# A nanobody against an Actinomadura alpha/beta hydrolase: design review

The target is an alpha/beta hydrolase from Actinomadura; the sequence shown may be one domain of it.

Target sequence: MSRLRLFRHTVPLMLVAAMVAVAPPARAGTNVHEGSIDGAPYRVEVPSHWNGTLLLWSHGAYSLEFPAPSEIALTNHPATKQWLLDHGYALAASQYRTARGWGVVESGLKDQIGLLDWFTANIGKPRRTISAGASAGGLVAALCVRLRWDTRG

Starting nanobody: QVQLVESGGGLVQAGGSLRLSCAASGRTVSKYPFGWFRQAPGKEREIVGAIGRDGSSTYYADSVRGRVTISRDYAQNTVYLQMNSLKPEDTAVYYCAAIGEKDYYNIFDIESYGYWGQGTQVTVSS

This is the structural model for those sequences.
């Protein structure tokens, strides 16, 4: 059940149709935010004409044998990132406090929720949040959706 | 209850500088994003810029980028708009505004702002 819901949230059929409708204008200004929250590095990109939808990307566990990537991925592919920004989507991802090994899910959950709180405080409360991720990041993404749905605080 | 009071408007020569202040009462400034807006004669009210809760998150309209700075003073419960290199086209009534209580908001969207000051006139002469 949850895997089917993730597919509905992560791959909208409308993306292909939008490419046919309009050549994207060159006018999309993008505000980039980088920093650290509780020791977790993050990146947020917000187009100046934000459409009210936020994509929260959750990466998977990195190998213990190699350094974690220095660049924070906001989607699964650079072309997808640019298309989303051109169409007004805001993008956010934490690198997590513990990006490798056993702590990825617990750290990812806490750090992605902290990033959502930062976004609400500094950019806006999204009309819609798309939570997506790869591998263990898919579990982080699903847990973030469940926690934000609980409005009892 | 939130009240916002702008001050610091007036007449200034082109190329000059002016600092507007927005004093907030009945609510802590540190909890909310704030925006500065302006409305020139015969035009729609437009965003000048916005500042997020942490004070380091700022956004400026292209028409003023590089010439204005928004800042916060948490101890004084005040938000500022510093305007430099003023031009006659900057002549307008300037408003400060705070994000309202809504299920959805976007600091770039004027309809997200629920609390407004009365405005202060800025006139730039040549």
């Amino acid at each position: 059940m949850s895997r089917l819901r993730l597919f509905r949230h992560t791959v909208p059929l409308m993306l292909v149709a939008a490419m046919v409708a309009v050549a994207p204008p060159a006018r999309a200004g993008t505000n980039v935010h980088e920093g650290s929250i509780d020791g977790a590095p993050y990146r947020v990109e917000v187009p100046s004409h934000w459409n009210g939808t936020l994509l929260l990307w959750s990466h998977g566990a990195y190998s213990l044998e190699f350094p974690a990537p220095s660049e924070i991925a906001l989607t699964n592919h650079p072309a997808t990132k640019q298309w989303l920004l051109d169409h007004g989507y805001a993008l956010a991802a934490s690198q997590y406090r513990t990006a490798r090994g056993w702590g990825v899910v617990e750290s990812g959950l806490k750090d992605q929720i902290g990033l959502l709180d930062w976004f609400t405080a500094n950019i806006g409360k999204p009309r819609r949040t798309i939570s997506a991720g790869a591998s263990a990041g898919g579990l982080v993404a699903a847990l973030c959706v469940r926690l934000r749905w609980d409005t009892r605080g | 209850q939130v009240q916002l009071v702008e001050s610091g408007g007036g007449l200034v020569q082109a190329g000059g500088s002016l600092r507007l202040s927005c004093a907030a009462s009945g609510r802590t400034v540190s909890k909310y994003p704030f925006g500065w807006f302006r409305q020139a004669p015969g035009k729609e009210r437009e965003i000048v810029g916005a500042i997020g809760r942490d004070g380091s998150s700022t956004y400026y309209a292209d028409s003023v980028r590089g010439r204005v700075t928004i800042s916060r003073d948490y101890a004084q419960n005040t938000v500022y708009l510093q305007m430099n290199s003023l031009k006659p086209e900057d002549t307008a009534v300037y408003y400060c505004a705070a994000i309202g209580e809504k299920d959805y908001y976007n600091i770039f969207d004027i309809e997200s702002y629920g609390y407004w000051g009365q405005g202060t006139q800025v006139t730039v002469s040549s």

Every structure and every verdict below is computed by a model; none is a laboratory measurement. Residues are numbered sequentially along each chain as shown.

## CDR2 beside the target's 118–123 helix

Round 1 makes one substitution in the starting design, which serves as the parent: R53K in CDR2. The variant is predicted to bind about as strongly as the parent. Arg53 pairs backbone to backbone with the target's Ala121, packs against that residue, and makes a second backbone hydrogen bond to target Asn122. Lys53 keeps both Ala121 contacts but not the Asn122 bond. Both side chains are long and positively charged, which may be why the swap matters little. The parent stays as it is.

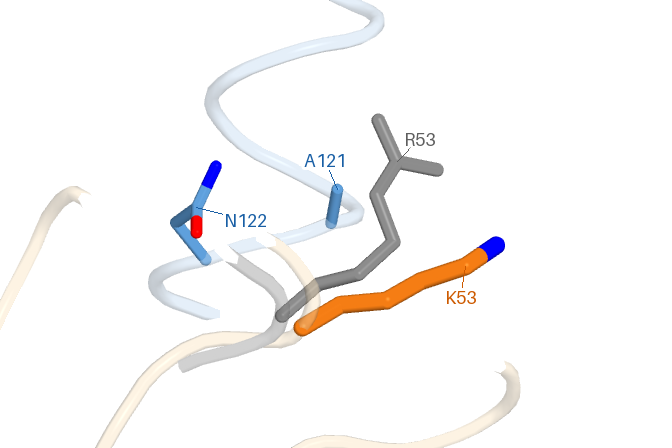
R53K beside target residues Ala121 and Asn122, with the old side chain in gray, the new one in orange and the target in blue. The close-ups each come from a single predicted structure, whose polar contacts are dashed; the text follows the consensus of the predictions, so the two can differ.

## CDR3, from the strands to the 124–127 loop

Round 2 tests F108R, late in CDR3. Relative to the parent, it is predicted to bind better. Phe108 packs against the target's Val46, whereas Arg108 only comes near target Asn31. Elsewhere, the backbone of binder Lys102 gains a hydrogen bond to target Lys125. The contacts do not really explain the gain, since position 108 itself loses packing; an arginine may simply sit more comfortably than phenylalanine if the surface here is partly open to water. F108R is carried forward.

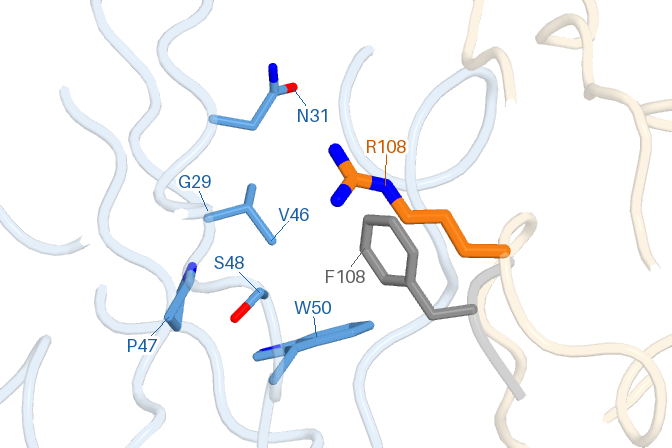
F108R near target residues Gly29, Asn31, Val46, Pro47, Ser48 and Trp50.

Round 3 combines G52Y and D54W in CDR2 with Y104D and Y105Q in CDR3. The set appears to compromise predicted binding severely, and the model cannot place the variant reliably. In the parent, binder Gly52 sits close to target Ala121 and Asn122, and Asp54 hydrogen-bonds to Asn122. Tyr104 packs against target Trp50, Gly52, Pro126 and Arg127, while Tyr105 contacts Thr120, Gly124 and Lys125. Two bulky aromatics arrive in CDR2 as two leave CDR3, a plausible source of trouble, but the round cannot say which change matters most. The parent stands.

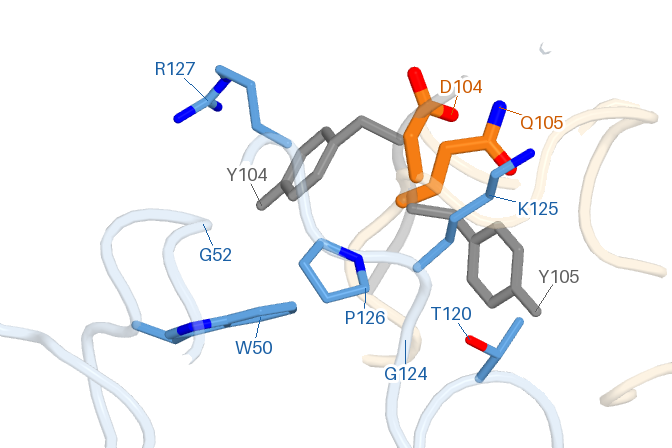
Y104D and Y105Q, laid onto the earlier design's pose, near target residues Trp50, Gly52, Thr120, Gly124, Lys125, Pro126 and Arg127.

Round 4 tests Y105R alone. This binder is predicted to bind far more weakly than the parent, again without a dependable pose. Tyr105's side chain hydrogen-bonds to the backbone of target Thr120 and packs against Thr120, Gly124 and Lys125; its backbone also pairs with that of Lys125. Arginine gives up the aromatic ring and brings a positive charge towards the target's own lysine, which probably hurts. The parent keeps Tyr105.

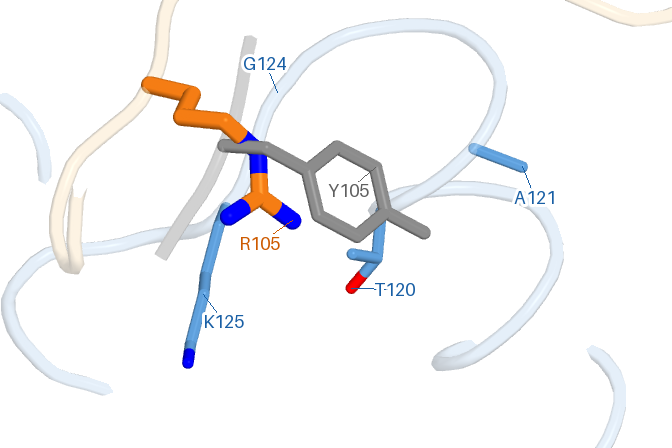
Y105R near target residues Thr120, Ala121, Gly124 and Lys125.

## CDR2 and the start of CDR3

Round 5 pairs S57A in CDR2 with D103P in CDR3. Together they appear to boost predicted binding. Ser57 packs against target Asn122; Ala57 packs against target Trp118 instead. Asp103 lies near target Lys125 and Pro126, and Pro103 stays near Lys125 only. Arg108's side chain gains a hydrogen bond to the backbone of target Pro47, but Lys102 loses its bond to Lys125, and Tyr104 no longer packs against target Trp50 and Gly52. A small nonpolar side chain plausibly suits Trp118, though the contacts are mixed and the two effects cannot be separated. Both substitutions are carried forward.

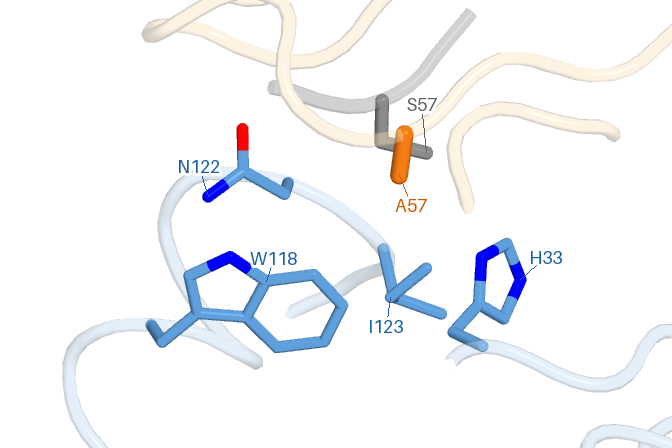
S57A near target residues His33, Trp118, Asn122 and Ile123.

Round 6 tests G52D in CDR2. Relative to the parent, it is predicted to bind far worse, and the model finds no trustworthy placement. Binder Gly52 lies close to target Ala121 and Asn122 and has no side chain. Aspartate adds both bulk and negative charge at this close approach, and either could be the problem. Gly52 stays.

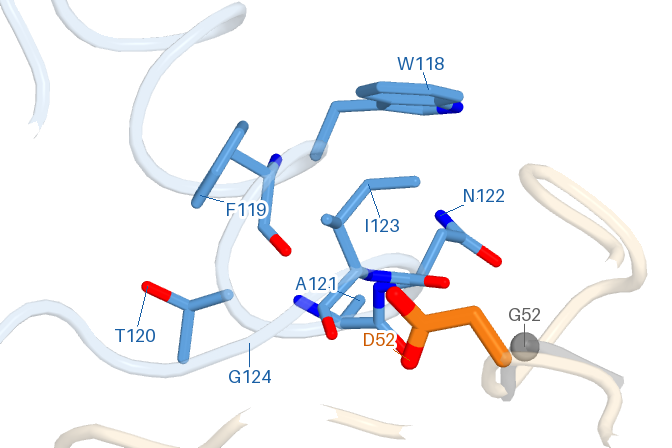
G52D, laid onto the earlier design's pose, near target residues Trp118 to Gly124.

## The 107–108 stretch and its CDR2 neighbours

Round 7 brings four substitutions: V29T in CDR1, G55A in CDR2, and I107R and G114D in CDR3. This binder is predicted to bind more strongly than the parent. Positions 29 and 114 have no steady target contact before or after, and Gly55's slight contact with target Asn122 disappears with alanine. Position 107 changes most. Ile107 packs against target Ile123 and pairs with its backbone; Arg107 keeps both and adds side-chain hydrogen bonds to Asn31 and to the backbone of Asn122, plus packing on Asn122. Nearby, Pro33 now packs against target Ala121 and Asn122. Asp54 exchanges its side-chain bond to Asn122 for one to Trp118, while Ser56 loses its own bond to Trp118. Arginine's reach and polarity offer a likely reason for the gain, but the four changes arrive together. All are carried forward.

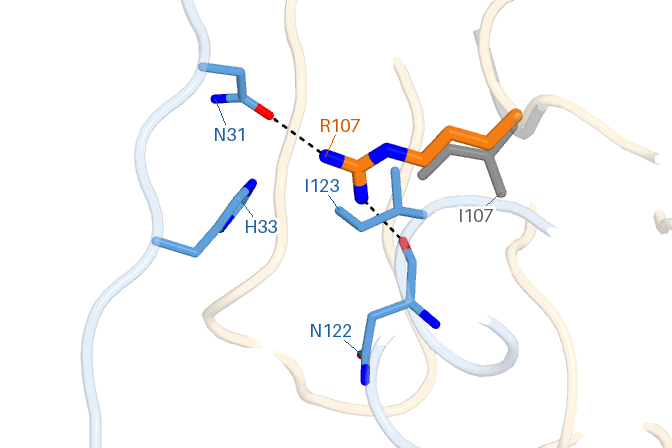
I107R near target residues Asn31, His33, Asn122 and Ile123.

Round 8 changes R53S, A57S and Y59G in CDR2 and P103I in CDR3. The combination appears to compromise predicted binding badly, and no reliable pose emerges. In the parent, Arg53 holds target Ala121 and Asn122, Ala57 packs against Trp118 and Asn122, Tyr59 lightly meets Asn31, and Pro103 lies near Lys125 and Pro126. Shrinking both Arg53 and Tyr59 removes a good deal of side chain, which may contribute, but no single change can be blamed. The parent remains.

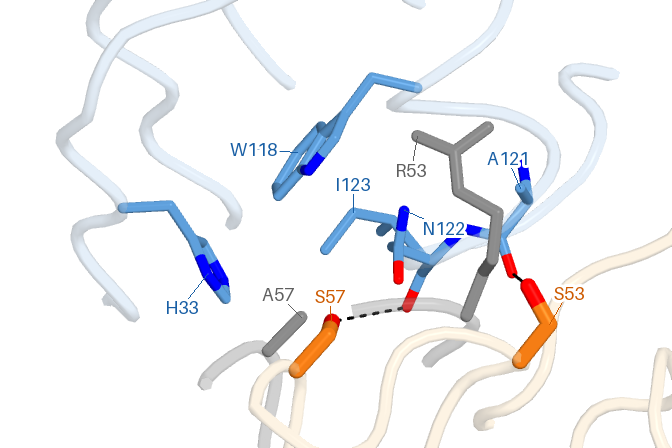
R53S and A57S near target residues His33, Trp118, Ala121, Asn122 and Ile123.

Round 9 combines R53W and D54T in CDR2 with R107L and R108Y in CDR3. It is predicted to bind far more weakly than the parent, although the contacts can still be read. Trp53 retains all of Arg53's listed contacts. Thr54 keeps hydrogen bonds to target Asn122 but loses the one to Trp118. Leu107 keeps its contacts with Ile123 but loses those with Asn31 and Asn122. Tyr108 gives up a bond to the backbone of Ser48, yet gains packing on Asn31 and Val46 and a bond to His33. The new contacts evidently do not compensate; lost polar contacts are a reasonable suspect, not an isolated cause. The parent is kept.

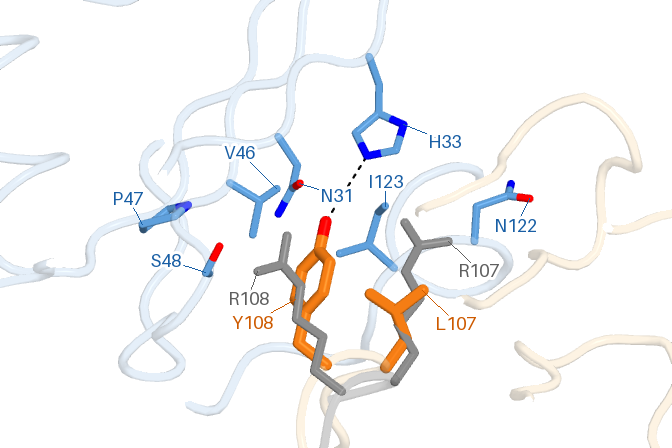
R107L and R108Y near target residues Asn31, His33, Val46, Pro47, Ser48, Asn122 and Ile123.

## Where CDR1 meets the helix

Round 10 changes K31N, Y32F and P33D in CDR1 and D54F in CDR2. Relative to the parent, the set is predicted to bind far worse, with no settled pose. Lys31 and Tyr32 only graze target Ala121, whereas Pro33 packs against Ala121 and Asn122. Asp54 hydrogen-bonds to Trp118 and Asn122. Phenylalanine's side chain cannot replace Asp54's hydrogen bond to Trp118, a likely part of the loss, though its share is unknown. None of the four is adopted.

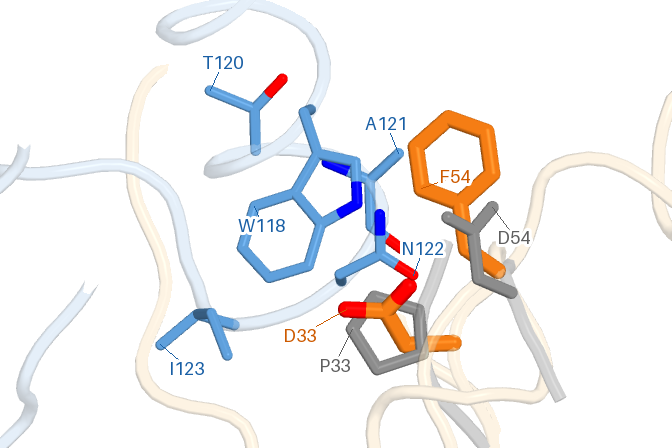
P33D and D54F, laid onto the earlier design's pose, near target residues Trp118, Thr120, Ala121, Asn122 and Ile123.

Round 11 joins P33E in CDR1, D54S in CDR2, and P103N and Y105H in CDR3. The predicted effect is a severe loss of binding, and the pose is again unreliable. The set disturbs Pro33's packing on target Ala121 and Asn122, Asp54's bonds to Trp118 and Asn122, and Tyr105's contacts with Thr120, Gly124 and Lys125. Histidine is aromatic but smaller than tyrosine, so it may fill this site less well; the other three changes cloud the matter. The parent stands.

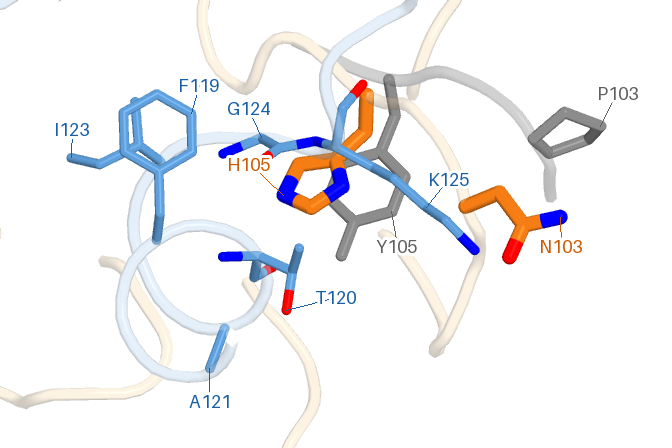
P103N and Y105H, laid onto the earlier design's pose, near target residues Phe119, Thr120, Ala121, Ile123, Gly124 and Lys125.

## CDR3 at closer range

Round 12 tests R107L by itself. This binder is predicted to bind far more weakly than the parent. Leu107 still packs against target Asn122 and Ile123 and still pairs with the Ile123 backbone, but the side-chain hydrogen bonds to Asn31 and the Asn122 backbone are gone. Pro33 also loses its packing on the helix, and Arg108 its bond to Ser48. Leucine is nonpolar and cannot make Arg107's hydrogen bonds, which probably accounts for much of the predicted drop. Arg107 stays.

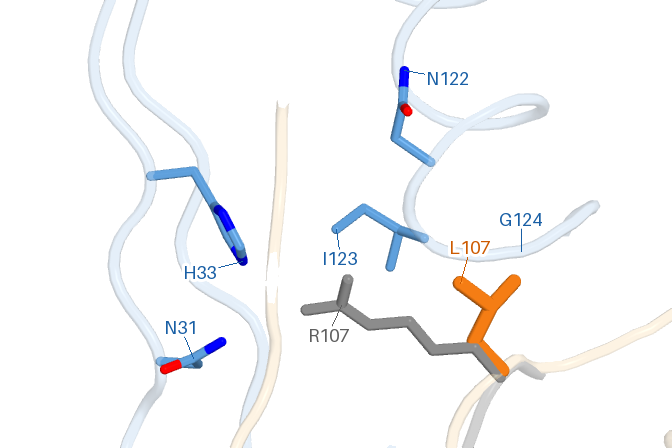
R107L near target residues Asn31, His33, Asn122, Ile123 and Gly124.

Round 13 pairs G52A in CDR2 with Y105N in CDR3. Relative to the parent, the pair is predicted to bind far worse, without a credible pose. Binder Gly52 sits near target Ala121 and Asn122, and Tyr105 contacts Thr120, Gly124 and Lys125. Asparagine is polar but lacks the aromatic ring, a likely weakness, while the cost of the extra methyl at position 52 remains unresolved. Neither is adopted.

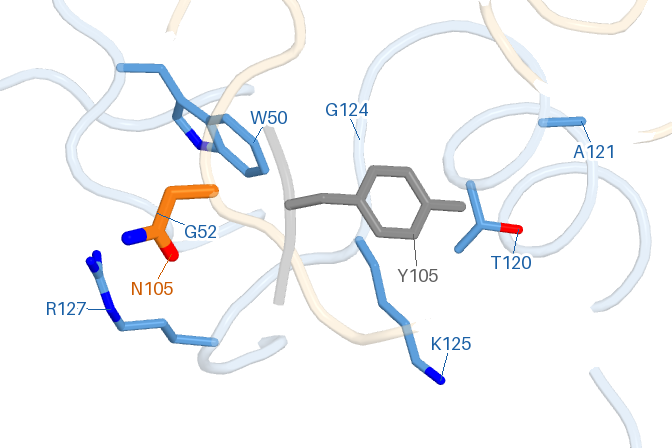
Y105N, laid onto the earlier design's pose, near target residues Trp50, Gly52, Thr120, Ala121, Gly124, Lys125 and Arg127.

Round 14 tests Y104A alone. It appears to compromise predicted binding heavily. Tyr104 packs against target Pro126 and Arg127; Ala104 merely approaches Lys125. Tyr105 also loses its packing on Thr120, and Arg107 its bond to Asn31. Alanine is probably too small to cover this surface. Tyr104 stays.

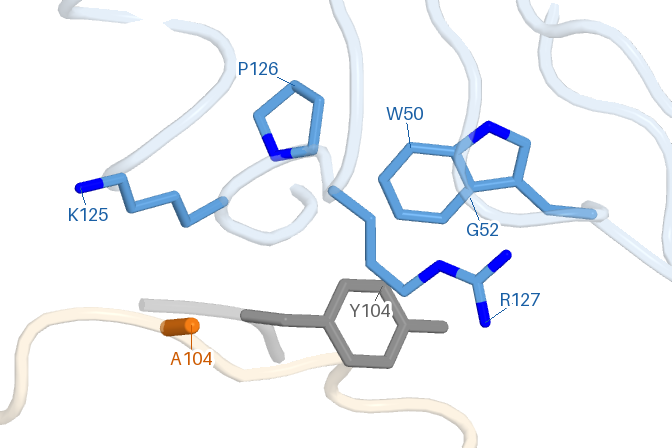
Y104A near target residues Trp50, Gly52, Lys125, Pro126 and Arg127.

Round 15 combines D54P and T58L in CDR2 with Y104F and Y105R in CDR3. This binder is predicted to bind far more weakly than the parent, and its pose is not dependable. Asp54's bonds to target Trp118 and Asn122, Thr58's light contact with Asn31 and His33, and the two tyrosines' contacts are all put at risk. Y105R alone is already predicted to be very damaging in an earlier parent, so it may suffice here; Y104F, which keeps the ring, cannot be judged. The parent is unchanged.

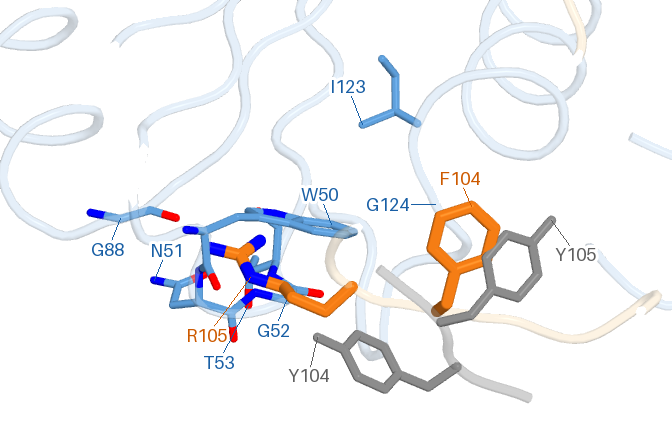
Y104F and Y105R, laid onto the earlier design's pose, near target residues Trp50, Asn51, Gly52, Thr53, Gly88, Ile123 and Gly124.

The best design overall is therefore the one from round 7, carrying V29T, G55A, S57A, D103P, I107R, F108R and G114D. It is predicted to bind far better than the starting design.

Final nanobody: QVQLVESGGGLVQAGGSLRLSCAASGRTTSKYPFGWFRQAPGKEREIVGAIGRDASATYYADSVRGRVTISRDYAQNTVYLQMNSLKPEDTAVYYCAAIGEKPYYNRRDIESYDYWGQGTQVTVSS

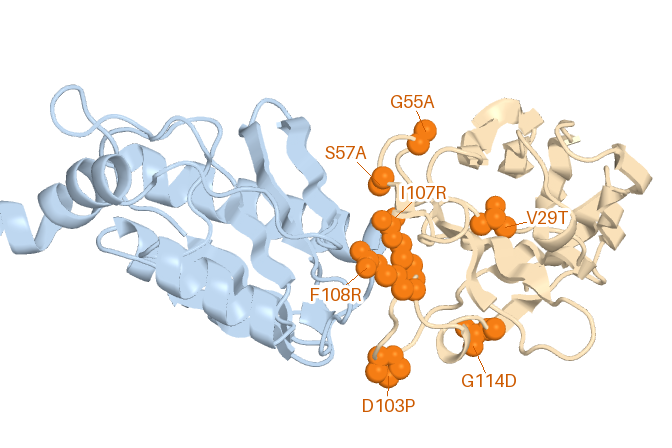
The whole final complex, with the target in pale blue, the binder in pale orange and the side chains that differ from the start as orange spheres.

## What this target wants from a binder

The predictions favor a binder that lays CDR2 and CDR3 along the target's 118–123 helix and the loop after it. The clearest demands are in CDR3. Position 105 wants tyrosine: in the predictions arginine fails alone, and glutamine, histidine and asparagine fail in combinations. Position 104 wants a large side chain, probably aromatic, against Pro126 and Arg127; alanine alone is predicted to be far too little. Position 107 favors arginine, which can both pack and hydrogen-bond, over leucine. At 108, arginine is preferred to phenylalanine, for reasons the contacts leave open.

In CDR2, keep glycine at 52, where aspartate alone is predicted to be very damaging. Position 53 accepts arginine or lysine, and much of its contact comes from the backbone. Aspartate at 54 looks valuable for its hydrogen bonds, and alanine at 57 and proline at 33 look suitable, but the evidence at these three positions comes only from combined changes. Avoid bulk or charge where CDR2 runs close to the helix at position 52, avoid positive charge at 105 beside Lys125, and avoid trading away side-chain hydrogen bonds for purely greasy contact at 107.